# Changing a minibinder against a pyridoxamine 5'-phosphate oxidase domain protein

The target is a pyridoxamine 5'-phosphate oxidase N-terminal domain-containing protein from unclassified Candidatus Gracilibacteria; the sequence may cover just one domain.

Target sequence: MEYTAILYELLSGNTYLSLATADENGTPWASPVVYEFDETQGNLFFISAPDSRHIRNISKNPTVAFSIYNSAQTVGNAFGIQGSGRVEEVDSMDMPAELRSSLLSKVSMIVLNRSHRFYKIMIDEIYLPHAERWKNDKPLRILVMKNNKNNP

The binder is a helical protein of 69 residues.

Starting design: GYAEQTLRILEELRAEFPDDEQAQESIEGLLKYLRLATSEEEQKVMLAIVQRDKPLLEASVARRRAAAA

A model of the two together, with the target as the first chain:
Amino acid sequence: MEYTAILYELLSGNTYLSLATADENGTPWASPVVYEFDETQGNLFFISAPDSRHIRNISKNPTVAFSIYNSAQTVGNAFGIQGSGRVEEVDSMDMPAELRSSLLSKVSMIVLNRSHRFYKIMIDEIYLPHAERWKNDKPLRILVMKNNKNNP
Amino acid sequence: GYAEQTLRILEELRAEFPDDEQAQESIEGLLKYLRLATSEEEQKVMLAIVQRDKPLLEASVARRRAAAA
């Protein structure tokens, strides 16, 4: 099974990720954000206003989880990306230009304003469901990306 | 070129809606990213965004004006 190709199909086939953040007390929040994936560095990028709740959470607790899936998929498949990482702001001039342009194209002009910032998810782990290994009639999760060495 | 066309559209919108703060913030955001778009491909994307979304901006201003009346 070529899980790298499956990961790419999921990433390229979706526009939003569901970002899970938490405040300093561990209170969770879920936010849909448009994203781009940088396969060269293995990072996700998104754009948000700095006063949004998920960015306020990240400023106090940069640890996040995320999922990416096609919400229109057939019932019973439960196919999607489960992941974790840490978020930091990225200067717009330091964004890879192709990813910056693509990400901007996914936001409407009426939502975007000059206060918006770019953010990077430094991915710690990504899991996909295993095609053949099951327990209790559910697929086991297979680790397809892990970045232990960037654990500061 | 693409940057020049994009700038022209944004400047016209800025002049057309001088009293609409939300429209001005959106226009200033696009101007910021247009200044960063140094390649022809980036500039083409910026033009496409502005052409696609100009009617959305105009409609949002119209809604605010109607709500204020």

The site on the target runs from Ser92 to Phe118, taking in helical segments, loops and the start of a strand. It offers hydrophobic side chains such as Leu104, Met109 and Leu112, exposed backbone, and the positive charges of Arg100, Arg114 and Arg117. The binder meets it with helices 2 and 3.

Every structure and binding outcome here is a computational prediction rather than a measurement. Each variant is built on and compared with the baseline, the best design so far, and its changes are dropped unless it takes over that role.

## 1. Leu36Tyr and Glu42Leu

The binder's Leu36, in helix 2, rests against target Met93 and hydrogen-bonds through its backbone to target Arg100. Glu42, in helix 3, contacts target Ala97 and forms a salt bridge with the same arginine. Binding-wise, this variant is predicted to be severely impaired. No reliable pose emerges. Losing the charge pair or accommodating the bulky tyrosine could each be responsible.

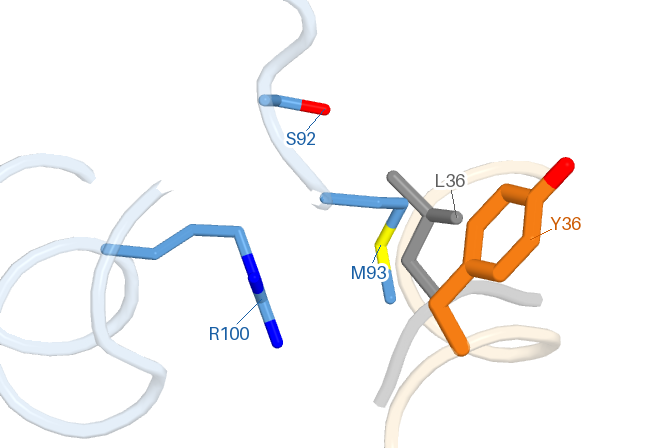
Leu36Tyr near target Ser92, Met93 and Arg100, with the old side chain gray, the new one orange and target residues blue. Here and below, any dashes link polar atoms that lie close in one sampled model; the text goes by what most predictions agree on, which may be fewer bonds.

## 2. Tyr33Glu and Ser60Glu

Tyr33, in the binder's helix 2, lies against target Leu104, Leu112 and Phe118 and hydrogen-bonds to the His116 backbone. Ser60, in helix 3, grazes target Ile110. Once both glutamates are in the sequence, affinity is expected to be lower. Glu33 pairs with target Arg100 and hydrogen-bonds to His116, but Glu60 finds no lasting partner, and binder Ser26 and Leu30 lose hold of target Leu112. This variant cannot tell us which change is costly.

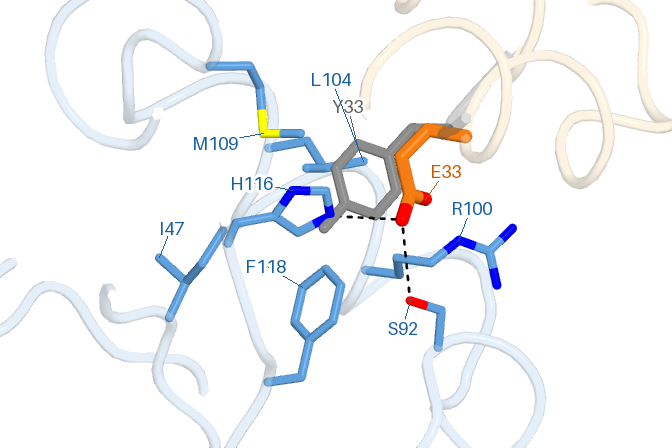
Tyr33Glu among target Arg100, Leu104, His116 and Phe118.

## 3. Gly29His

The binder's Gly29, in helix 2, only brushes target Asn113 and Arg114. Computationally, histidine here weakens binding. It reaches target Arg114 and His116, but the pose shifts, and binder Ser26 loses its hydrogen bonds to the backbone of target Met109 and Leu112. Glycine probably lets the helix sit close to this loop.

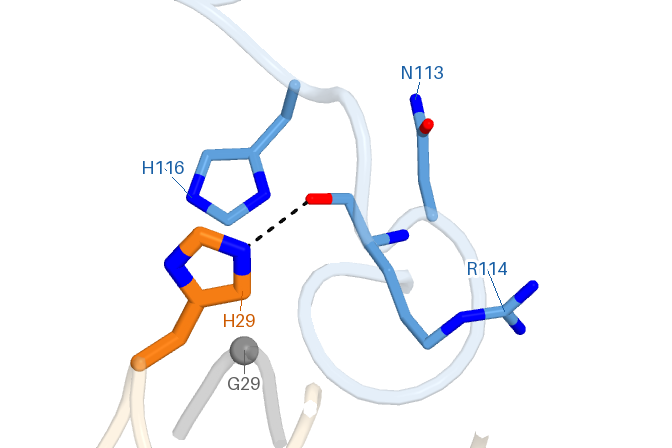
Gly29His beside target Asn113, Arg114 and His116.

## 4. Glu25Tyr and Asp53Asn

Glu25, in the binder's helix 2, forms a salt bridge with target Arg114. Asp53, in helix 3, contacts target Ser108 and Met109 and hydrogen-bonds to the latter's backbone. Predicted binding is badly impaired, with no dependable placement of the binder. Two negative charges disappear together, so neither change can be singled out.

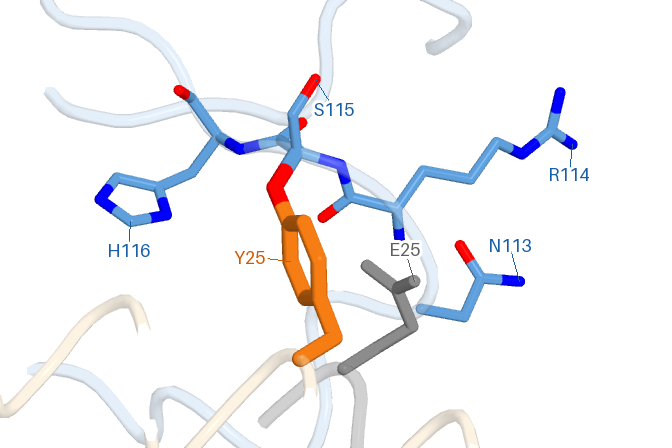
Glu25Tyr beside the target segment from Asn113 to His116.

## 5. Arg52Phe

From helix 3, the binder's Arg52 hydrogen-bonds to the backbone of target Ser105 and Val107. With phenylalanine in its place, affinity is expected to be far lower. The complex has no convincing pose. Arginine can donate hydrogen bonds to several carbonyls at once, which a phenyl ring cannot do.

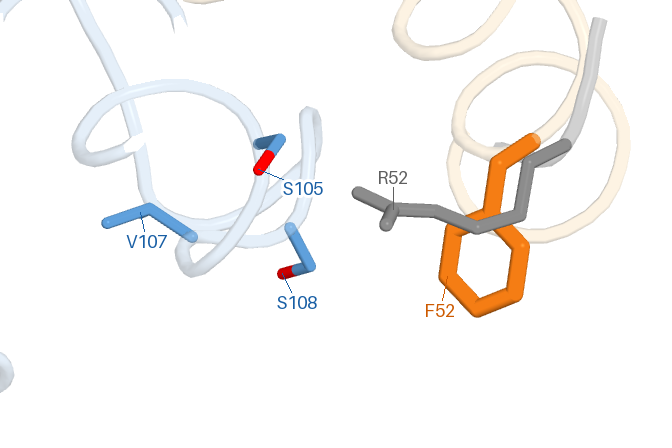
Arg52Phe, superimposed on the baseline's pose, near target Ser105, Val107 and Ser108.

## 6. Ser26Asn

Ser26, in the binder's helix 2, hydrogen-bonds to the backbone of target Met109 and Leu112. The calculations leave binding about the same with asparagine, and serine stays. Asn26 bonds to the backbone of target Ile110 and Leu112 and leans on Met109 and Ile110. Either small polar side chain seems able to satisfy this loop.

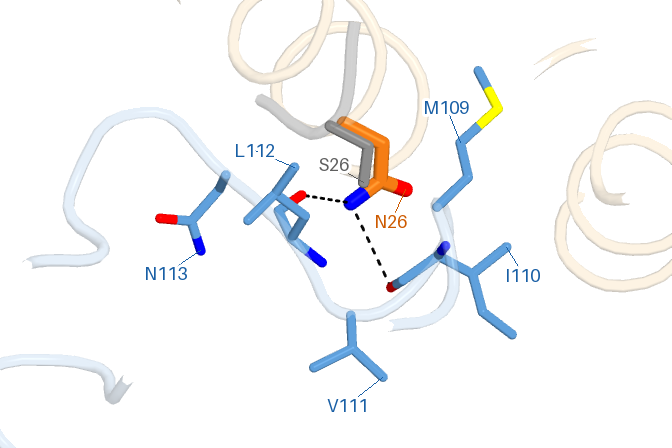
Ser26Asn against target Met109, Ile110 and Leu112.

## 7. Val45Leu

The binder's Val45, in helix 3, sits against target Ser101. Modelled binding is greatly impaired by leucine, and no trustworthy pose remains. The two helices may approach too closely here for a longer side chain.

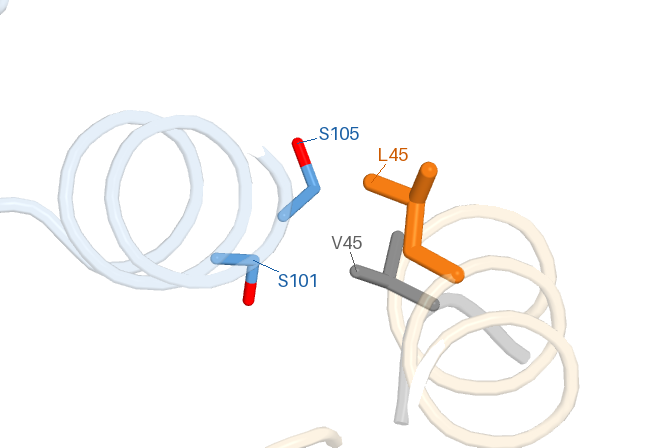
Val45Leu facing target Ser101 and Ser105.

## 8. Met46Ala

Met46, in the binder's helix 3, makes glancing contact with target Leu104. Once alanine is in, predicted affinity is lower. Ala46 has no persistent target contact, and binder Ser26, Leu30 and Tyr33 all lose contacts with target Leu112, despite a few gains elsewhere. Bulk at this position may support the surrounding interface.

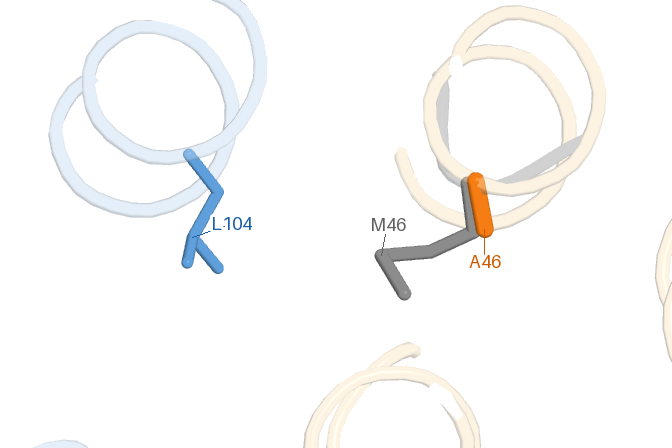
Met46Ala near target Leu104.

## 9. Leu36Glu

The binder's Leu36 contacts target Met93 with its side chain and Arg100 with its backbone. Glutamate is predicted to leave binding essentially unchanged and is not kept. It preserves both contacts and adds a hydrogen bond to target Ser92, while binder Tyr33 loses its bond to target His116. The position apparently need not be hydrophobic.

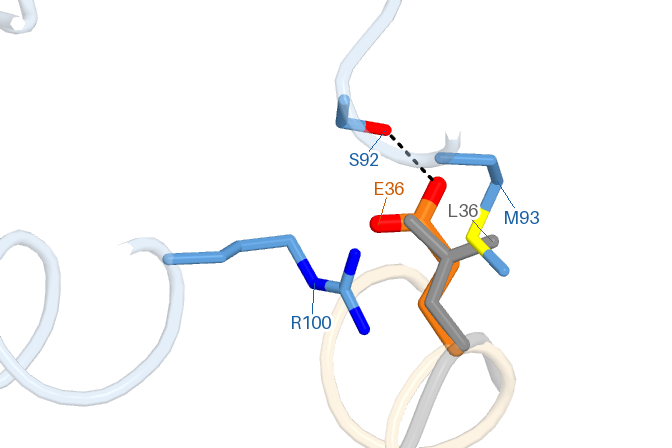
Leu36Glu near target Ser92, Met93 and Arg100.

## 10. Arg52Tyr

The binder's Arg52 bonds to the backbone of target Ser105 and Val107. Binding-wise, the tyrosine variant is computed to be severely impaired. As with phenylalanine, no credible pose appears. A single hydroxyl on a rigid ring seems a poor substitute for arginine's reach, charge and multiple donors.

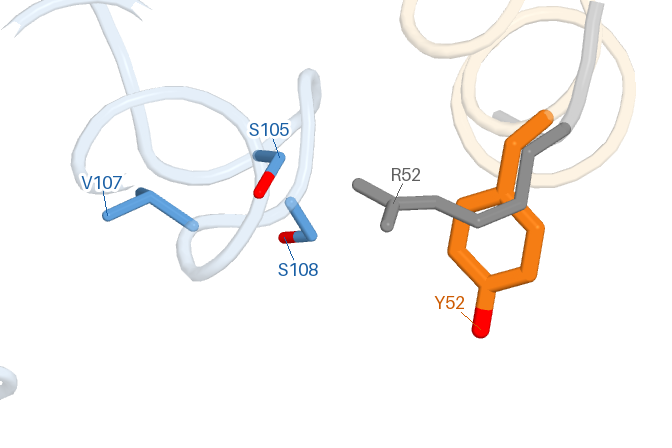
Arg52Tyr, overlaid on the baseline's pose, near target Ser105, Val107 and Ser108.

## 11. Asp53Asn

The binder's Asp53 lies against target Ser108 and Met109, hydrogen-bonding to the Met109 backbone. With asparagine there, expected affinity is much lower, and the binder cannot be placed reliably. The shape hardly changes, so the carboxylate probably matters, perhaps as a strong acceptor for a backbone NH. This change would suffice to explain variant 4, leaving the effect of Glu25Tyr unknown.

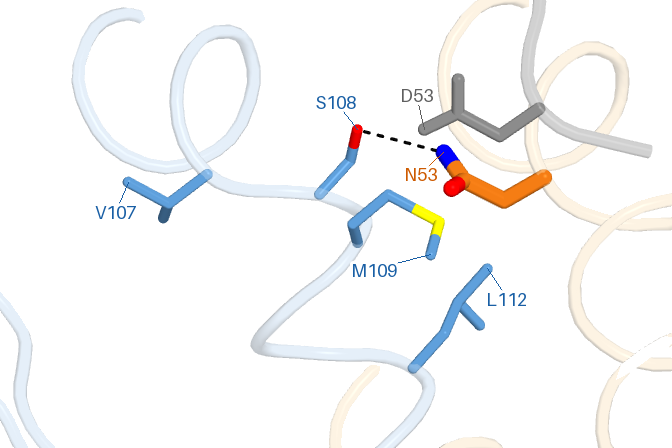
Asp53Asn beside target Val107, Ser108, Met109 and Leu112.

## 12. Tyr33Glu

The binder's Tyr33 contacts target Leu104, Leu112 and Phe118 and the His116 backbone. Glutamate, introduced alone, is predicted to strengthen binding, and this variant becomes the baseline. Glu33 still touches target Leu104 and Phe118, and both contacts and hydrogen-bonds to His116. Binder Glu25 and Ser26 gain bonds to the backbone of target Arg114 and Ile110, respectively.

Glutamate likely suits this mixed surface by offering methylenes for packing and a polar tip. The comparison also points to Ser60Glu as the liability in variant 2.

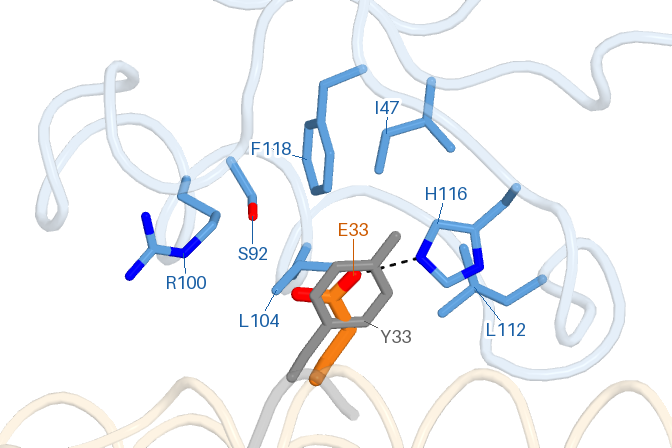
Tyr33Glu among target Arg100, Leu104, Leu112, His116 and Phe118.

## 13. Met46Phe

The binder's Met46 only skims target Leu104. Predicted binding is improved with phenylalanine, which joins Glu33 in the new baseline. The ring packs against that leucine, and binder Glu33 gains a hydrogen bond to target Ser92, plus a salt bridge and a backbone hydrogen bond with Arg100. Together with the alanine result, this suggests that hydrophobic bulk here helps seat the binder.

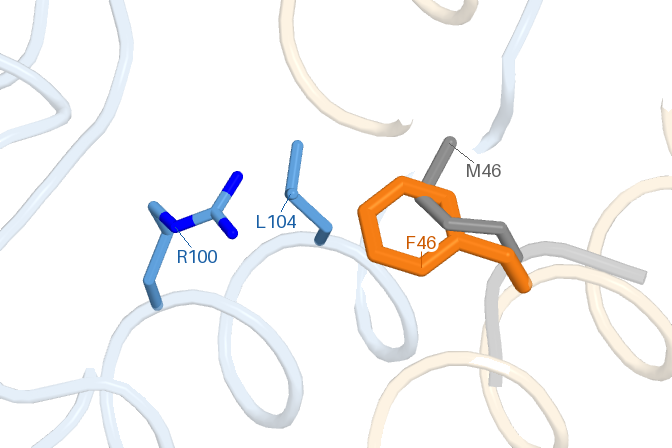
Met46Phe near target Arg100 and Leu104.

## 14. Leu34Phe

Leu34, in the binder's helix 2, has no regular contact with the target. With phenylalanine, affinity is expected to stay about level, so the baseline stands. Phe34 does not engage the target either, and binder Leu36 merely trades its hydrogen bond to target Arg100 for packing.

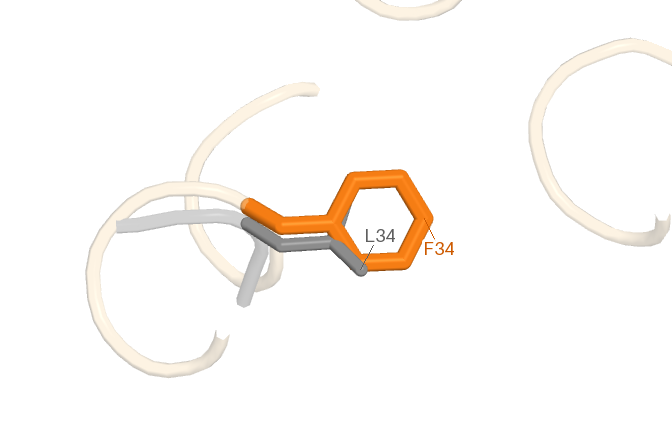
Leu34Phe, with no target residue near enough to draw.

## 15. Glu25Asn and Glu42Gln

The binder's Glu25 now contacts target Asn113 and Arg114, holding the arginine by both a salt bridge and a bond to its backbone. Glu42 touches target Ala97 and pairs with Arg100. The two amides are predicted to weaken binding sharply. Both only graze the target, and binder Lys32 and Glu33 lose contacts with target His116 and Ser92, respectively. Removing two salt bridges is the likely cause, though their shares cannot be separated.

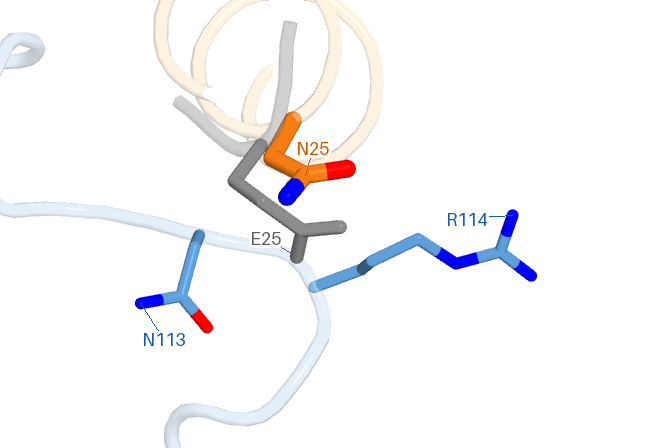
Glu25Asn beside target Asn113 and Arg114.

## 16. Glu33Ser

The binder's Glu33 hydrogen-bonds to target Ser92 and His116, pairs with Arg100, and packs against Leu104, His116 and Phe118. Modelled binding is heavily impaired by serine, leaving no well-defined pose. Serine is uncharged and presumably too short to span these partners.

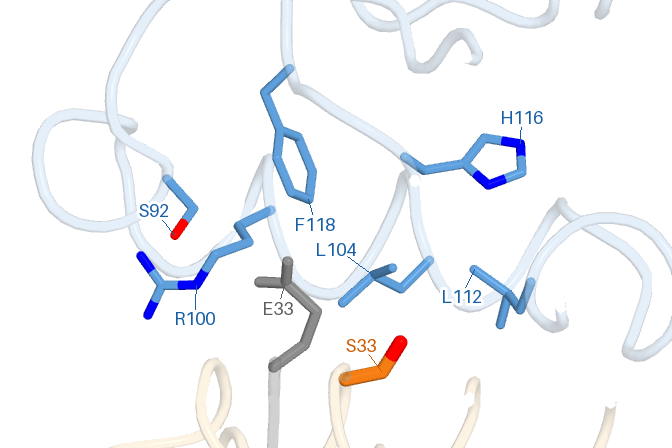
Glu33Ser among target Ser92, Arg100, Leu104, His116 and Phe118.

## 17. Leu10Phe and Leu34Phe

Leu10, in the binder's helix 1, just reaches target Met109, while Leu34 has no regular target contact. Once both phenylalanines are in, predicted affinity is higher, and both pass into the baseline. Phe10 makes no lasting target contact and Phe34 only brushes target Arg100, though binder Lys32 and Leu36 now pack against target Arg114 and Arg100, respectively.

Since Leu34Phe alone is neutral, Leu10Phe appears necessary, by itself or in partnership. The contacts hardly explain the gain; better packing within the binder is one possibility.

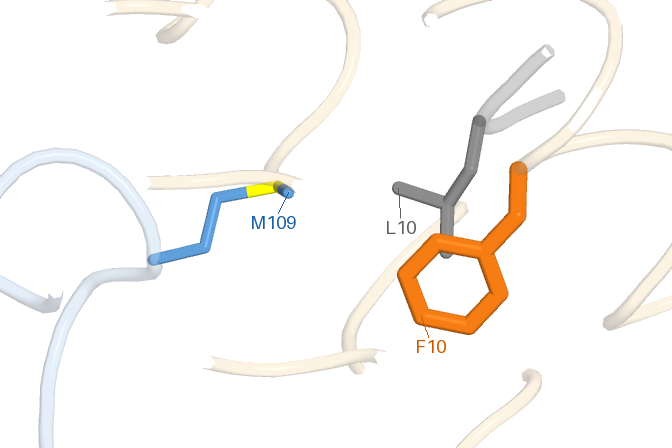
Leu10Phe near target Met109.

## 18. Glu33Phe

The binder's Glu33 links target Ser92, Arg100 and His116 while resting on Leu104 and Phe118. Phenylalanine is computed to weaken binding. It packs against target Ile47, Ser92, Leu104 and Phe118 but gives up glutamate's polar bonds. Across the residues tried here, size seems to preserve the pose, while a carboxylate makes better use of the site.

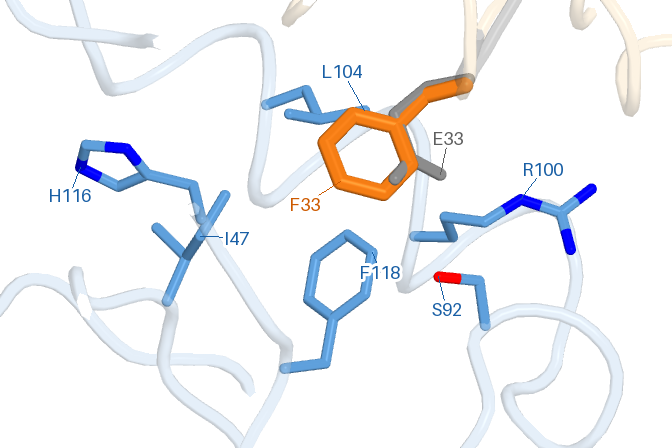
Glu33Phe among target Ile47, Ser92, Leu104 and Phe118.

## 19. Ile27Val

Ile27, in the binder's helix 2, lightly touches target Met109. Binding-wise, the valine variant is predicted to be about the same and is not adopted. Valine keeps that slight contact, and binder Leu13 now meets the same methionine. The missing methyl group seems to matter little.

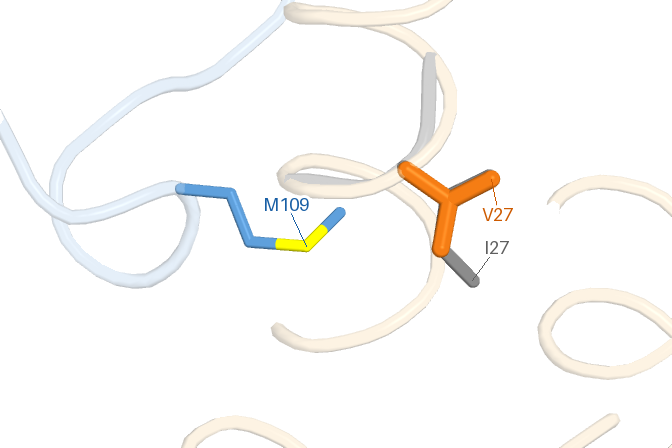
Ile27Val near target Met109.

## What this target wants from a binder

The best design is variant 17, carrying Leu10Phe, Tyr33Glu, Leu34Phe and Met46Phe. It is predicted to bind far better than the starting design, with a confidently modelled interface.

Final design: GYAEQTLRIFEELRAEFPDDEQAQESIEGLLKEFRLATSEEEQKVFLAIVQRDKPLLEASVARRRAAAA

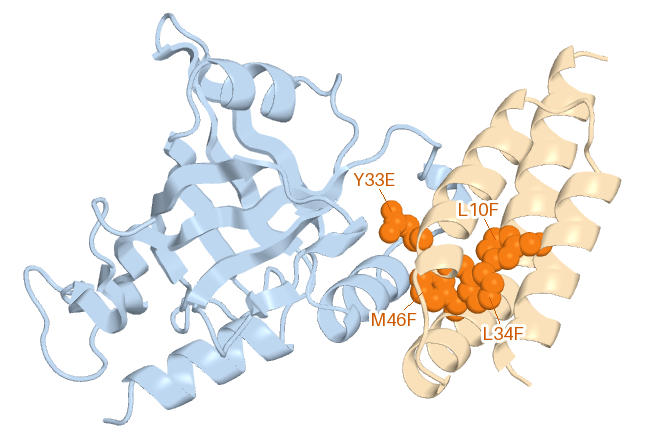
The final complex, with the target pale blue, the binder pale orange and side chains that differ from the start as orange spheres.

The predictions favor acidic binder residues facing the target's arginines. Glu33 is the best-supported case, pairing with target Arg100 while reaching Ser92 and His116. Glu25 and Glu42 pair with target Arg114 and Arg100, though they are only ever changed alongside another residue.

They also favor polar groups matched to the target's exposed backbone from Ser105 to Leu112: arginine at binder position 52, aspartate at 53, and serine or asparagine at 26. Hydrophobic bulk is preferred at 46, where phenylalanine meets target Leu104. Binder Leu30, Ile49 and Leu57 add packing but are untested. Phe10 and Phe34 help as a pair, probably indirectly, and positions 27 and 36 tolerate valine and glutamate, respectively.

The predictions argue against enlarging binder Gly29 or Val45, shrinking positions 33 or 46, placing aromatics at 52, neutralizing Asp53, removing the charges at 25 and 42 together, and probably glutamate at 60.